# Substitutions in a minibinder designed against inosine-5'-monophosphate dehydrogenase

Target, inosine-5'-monophosphate dehydrogenase from Gammaproteobacteria (possibly a single domain): MTTTMLVREVMTSPSPFVKQGSDLGEVVKTLLEHGVFGLPVINDQHNLVGFVSEQDCIHTVLVSSYHCEGSPIVDEVMSREVLSVEADMSIIDLAQKMGKNKPKSYPVTEDGQLIGLVTRSAILESLWENRASCDLPNSKT

Starting binder, 90 residues: QDLGQLNEAEVRAFYMRNFRADLRESADIFRGIMRRADELEDESEGEAEVAAIRAERDRQLEALIAFYQGLLDPLYALYRRLLAIAKARQ

The site comprised a target helix running through Q55 to S64, the following H67–I73 loop, the E76–R80 segment and a separate loop bearing N101. Both binder helices lay against it, with helix 1 making most of the contacts. All structures and the effects of all sequence changes were computed, not measured.

## E62R

E62R left predicted binding essentially unchanged and was not kept. Neither side chain at this helix 2 position contacted the target steadily, which probably explains why the charge reversal was tolerated.

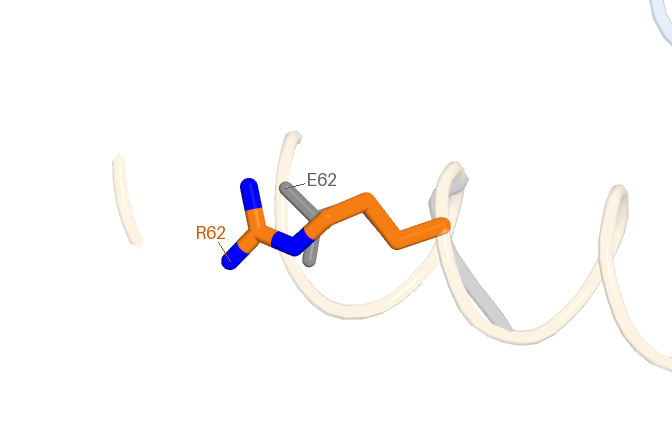
Binder substitution E62R, with the old side chain gray and the new one orange; target residues, blue in the close-ups, are too distant to appear here. In every panel, a dashed line is a polar contact in that particular model; some don't hold up in repeat predictions, and the text doesn't count them.

## R20Y, F30H and G32A

R20Y, F30H and G32A, all in helix 1, were predicted to impair binding severely and were discarded. Binder R20 had rested against target I73 and E76, and F30 against target Q55 and H59, while G32 had no stable partner. The mutant could not be placed reliably, so the responsible substitution remained unknown.

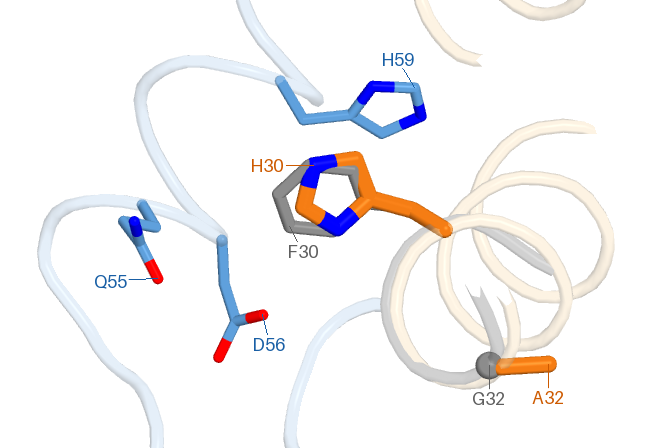
F30H and G32A, overlaid on the earlier design's pose, with target Q55, D56 and H59.

## Y15F

Computed binding fell sharply with Y15F, which was rejected. The helix 1 tyrosine had only grazed target H67, E69 and G70, yet removing its hydroxyl left the binder's placement uncertain. A polar group may suit this loop, but such light contacts did not explain so large an effect.

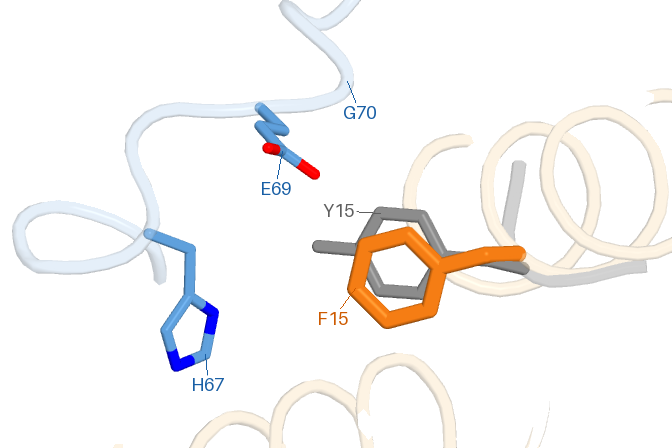
Y15F, overlaid on the earlier design's pose, with target H67, E69 and G70.

## A27S, Y76H and L78E

Together, A27S, Y76H and L78E were predicted to improve binding, and this mutant became the best design so far. In helix 2, H76 retained the tyrosine's contact with target H67 and hydrogen-bonded to target E69, while binder Y79 lost its own bond to that glutamate. Histidine can donate a hydrogen bond from a shorter side chain, which may suit this spot. In helix 1, S27 touched target V77 more lightly than alanine had, and binder L23 gained contact there. Position 78 made no steady contact. The individual contributions were not separated.

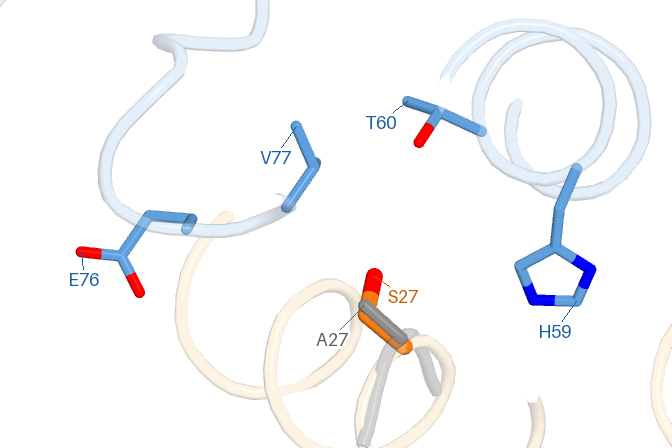
A27S with target H59, T60, E76 and V77.

## M16Q, E49D, L71K and K87R

Computed binding went up with M16Q, E49D, L71K and K87R, and all four were carried forward. Binder M16 in helix 1 had simply lain against target G70. Glutamine kept that contact and added hydrogen bonds to the backbone of target E69 and S71, as an amide can where a loop leaves peptide groups exposed. Binder R20 also gained a bond to the target S71 backbone. The three helix 2 substitutions had no steady target partners, making M16Q the likeliest contributor, although it was not tested alone.

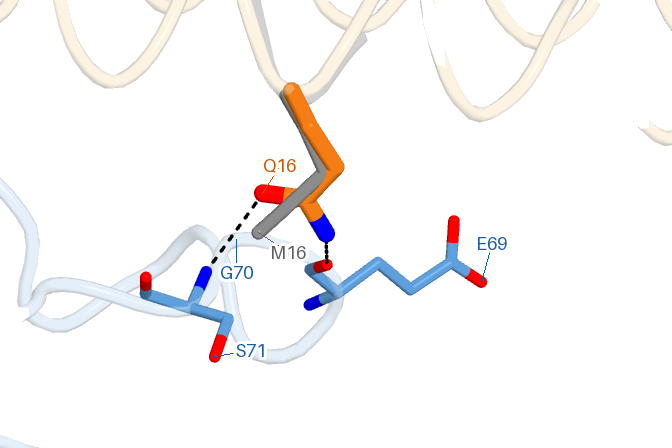
M16Q with target E69, G70 and S71.

## F19V, D28E, F30T and D42W

A large drop in predicted binding followed F19V, D28E, F30T and D42W, and none was retained. In helix 1, valine lost the contacts that F19 had made with target S64, G70 and P72, and E28 lost the aspartate's salt bridge to target R80. T30 hydrogen-bonded to target H59 but no longer reached Q55, while W42 exchanged a hydrogen bond to target N101 for contact with G99. These losses may have acted together.

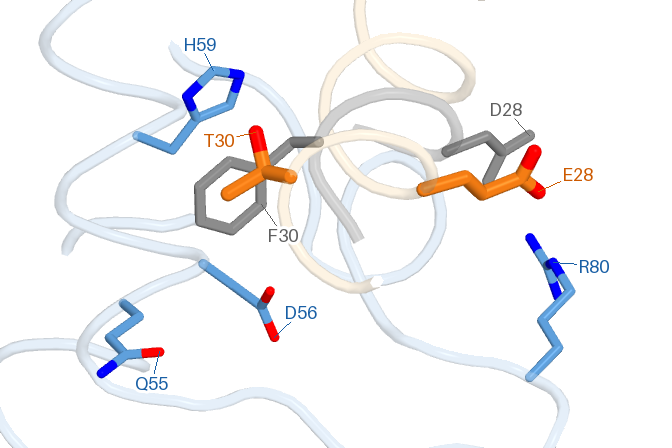
F30T and D28E with target Q55, D56, H59 and R80.

## R20F, D42G, L72F and Y79Q

The mutant carrying R20F, D42G, L72F and Y79Q was set aside because computed binding went down steeply. Phenylalanine and glycine lack the side-chain groups with which binder R20 and D42 had bonded to target S71 and N101. In helix 2, L72 had fitted against target V63 and S64, and Y79 against target E69. No dependable pose emerged to show which change mattered.

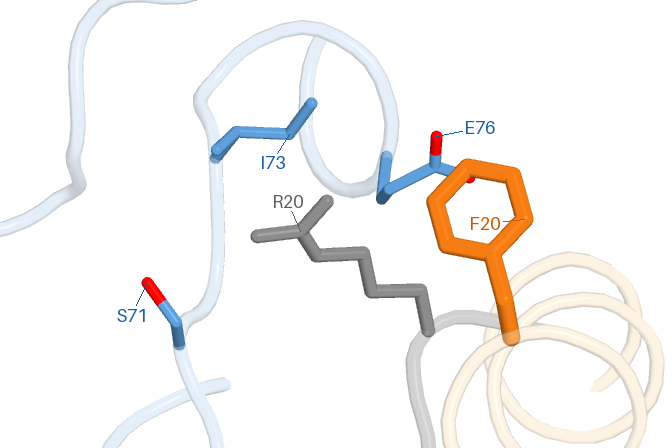
R20F, overlaid on the earlier design's pose, with target S71, I73 and E76.

## F14W

F14W was predicted to improve binding and joined the best design so far. Neither aromatic residue at this helix 1 position contacted the target steadily. Elsewhere, binder Q16 and F19 gained contact with target S71, and binder S27 formed a hydrogen bond to the backbone of target E76. The larger ring may therefore have acted indirectly, by adjusting how the helix sat.

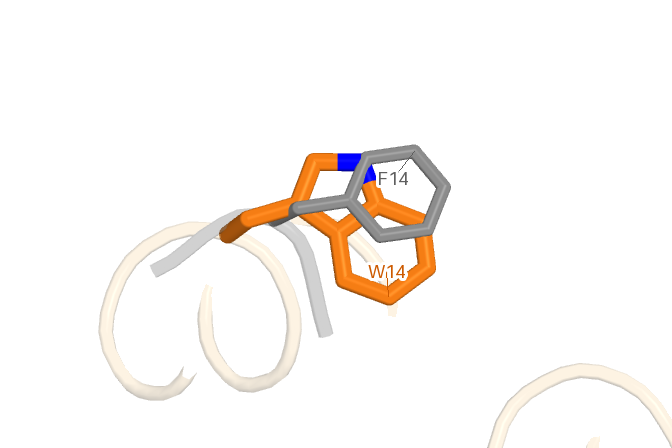
F14W, with no target residue near enough to be drawn.

## Q16N, F19W, R24A and Y68W

Q16N, F19W, R24A and Y68W greatly impaired predicted binding and were dropped. They shortened the amide that bonded to the target loop, enlarged the ring beside target P72, removed the side chain lying on target E76 and added bulk near target V63. Lost reach or crowding could have been responsible, but the modelled complex was too uncertain to tell.

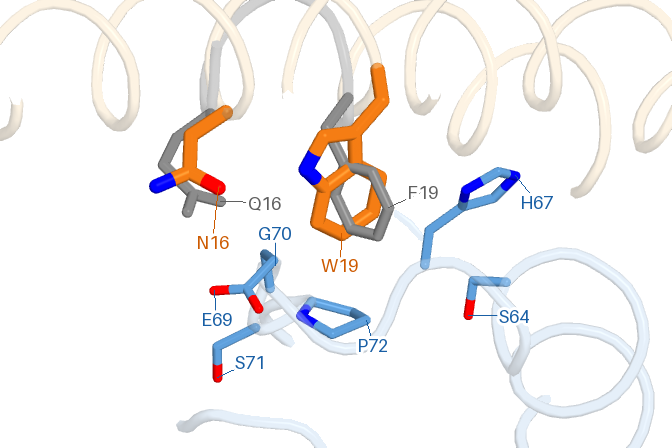
F19W and Q16N with target S64, H67, E69, G70, S71 and P72.

## F19H

With F19H, computed binding went down, so phenylalanine stayed. Its ring had covered target S64, G70, S71 and P72, whereas histidine only brushed G70. Binder Q16 and S27 also lost their bonds to the backbone of target E69 and E76, respectively. The smaller, more polar ring seemed a poorer match for the proline and neighbouring backbone.

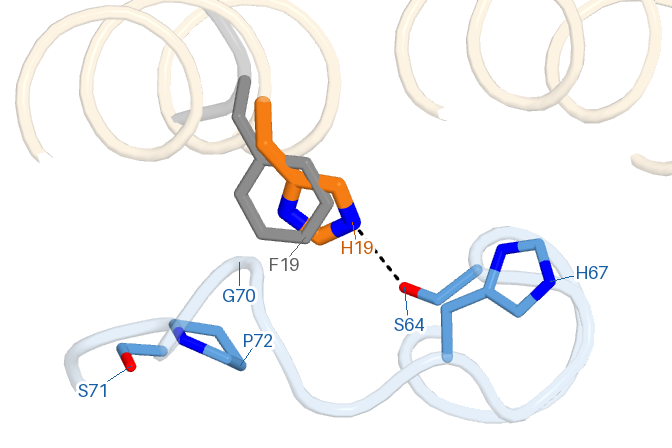
F19H with target S64, H67, G70, S71 and P72.

## S26N, R35K, D38S and E41N

Predicted binding was much weaker after S26N, R35K, D38S and E41N, and these helix 1 substitutions were not adopted. Binder S26 had hydrogen-bonded to target H59, D38 and E41 had lain near target N101, and R35 had no steady partner. Losing two acidic groups near target K100 may have contributed, but the mutant gave no trustworthy pose in which to check this.

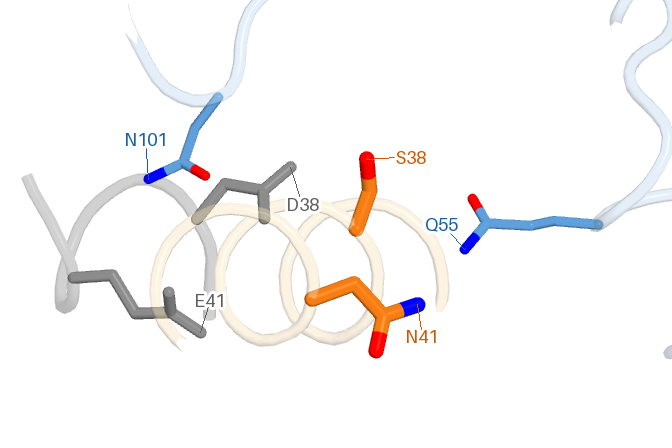
D38S and E41N, overlaid on the earlier design's pose, with target Q55 and N101.

## G4E

G4E made no appreciable difference to computed binding and was not taken forward. The position lay in the binder's N-terminal loop, where neither residue engaged the target consistently.

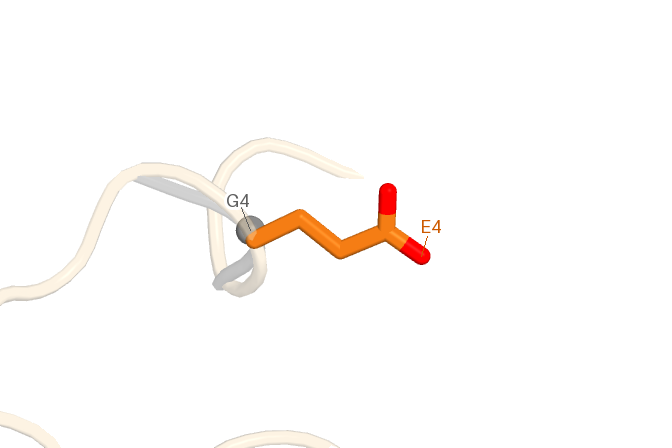
G4E, with no target residue within drawing distance.

## Q16K, D38E, V50K and I65Y

The combination of Q16K, D38E, V50K and I65Y was predicted to impair binding strongly and was rejected. Binder K16 touched target S71 but made neither of glutamine's backbone hydrogen bonds, and E38 had only marginal contact with target N101. In helix 2, Y65 added target H59 to the isoleucine's partners, L62 and V63, while position 50 remained without a steady contact. The missing loop bonds were a plausible but unisolated cause.

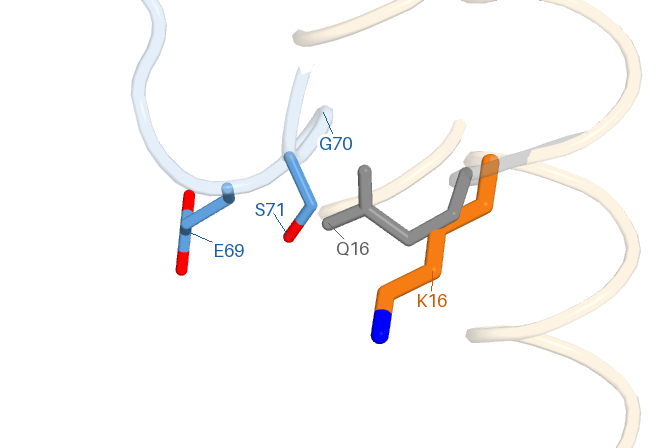
Q16K with target E69, G70 and S71.

## Q16G

Q16G alone sent computed binding sharply down, and glutamine was retained. Glycine lost both hydrogen bonds and all steady contact with the target's E69–S71 stretch, and binder F19 lost contact with target S71. The result suggested that the side chain anchored this loop, although glycine may also have loosened the binder helix.

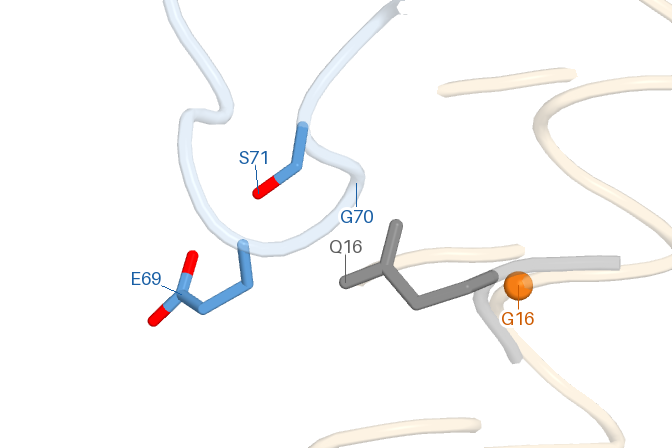
Q16G with target E69, G70 and S71.

## S44A, E62R and P74E

Predicted binding held about level with S44A, E62R and P74E, so the best design so far stood. None of these positions, one in the binder's connecting loop and two in helix 2, contacted the target steadily before or after. Binder Y68 gained contact with target V63 without evident benefit.

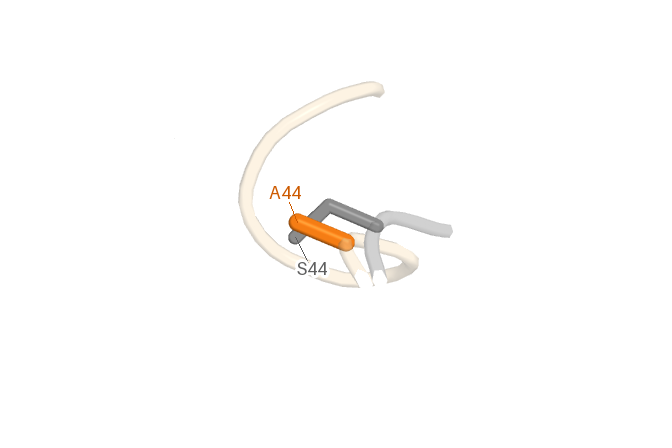
S44A, with no target residue close enough to be shown.

## Q16E, F30Y, D38E and D73E

Computed binding declined with Q16E, F30Y, D38E and D73E, which were not kept. Binder E16 bonded to target S71 but not to the E69 backbone, perhaps because a carboxylate cannot donate a hydrogen bond. Y30 kept contact with target H59 but lost Q55, and E73 in helix 2 lost the aspartate's bond to target H67. E38 still touched target N101, although binder D42 no longer bonded to it. No single substitution could be blamed.

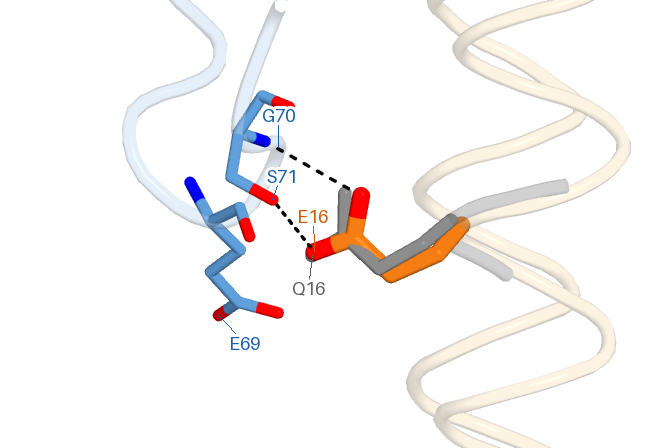
Q16E with target E69, G70 and S71.

## G4E, S44A and P74E

G4E, S44A and P74E together had a negligible effect on predicted binding and were not incorporated. All three again lacked steady target contacts, and the renewed contact between binder Y68 and target V63 brought no clear gain.

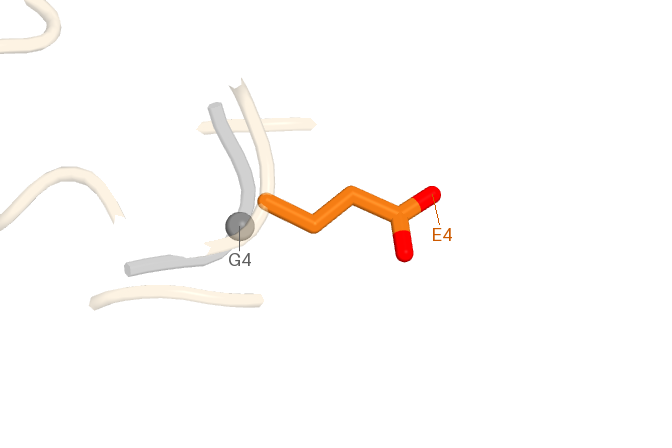
G4E, with no target residue in range of the close-up.

## The final design and the preferences of the site

The best design overall carried F14W, M16Q, A27S, E49D, L71K, Y76H, L78E and K87R. It was predicted to bind far better than the starting design, and its interface was modelled with confidence.

Final binder: QDLGQLNEAEVRAWYQRNFRADLRESSDIFRGIMRRADELEDESEGEADVAAIRAERDRQLEALIAFYQGKLDPLHAEYRRLLAIARARQ

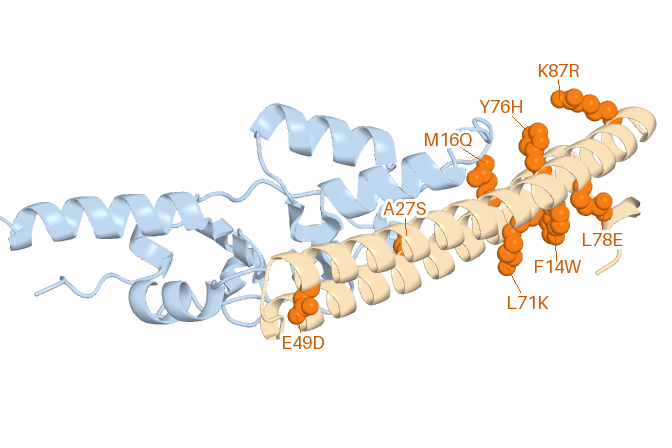
The whole final complex, with the target pale blue, the binder pale orange and side chains that differ from the start as orange spheres.

At the target's E69–P72 loop, the predictions favored a long, neutral hydrogen-bonding side chain at binder position 16 (glutamine), a nonpolar ring at 19 (phenylalanine) and tyrosine at 15. Single substitutions supported all three positions. Tryptophan was preferred at 14 despite lacking steady target contact. With less direct evidence, the predictions also favored binder R20 bonding to the target S71 backbone, and D73 and H76 bonding to target H67 and E69.

Along the target helix, binder L23, F30, L64, I65 and L72 supplied nonpolar packing, with S26 bonding to target H59 and Q69 to the target L62 backbone. Binder S27 and R31 bonded to the backbone of target E76–M78, R31 and R80 formed salt bridges with target D56 and E69, respectively, and D38 and D42 met target N101. These residues were either unvaried or changed only in groups, so their individual importance remained uncertain.

The predictions argued against removing the hydroxyl at binder position 15, removing the side chain at 16 or placing a polar ring at 19. Every grouped mutant that replaced Q16, F19, R20, F30, D38 or D42 also lost computed binding. The substitutions tried at 4, 44, 62 and 74, including added or reversed charges, were tolerated but offered no predicted advantage.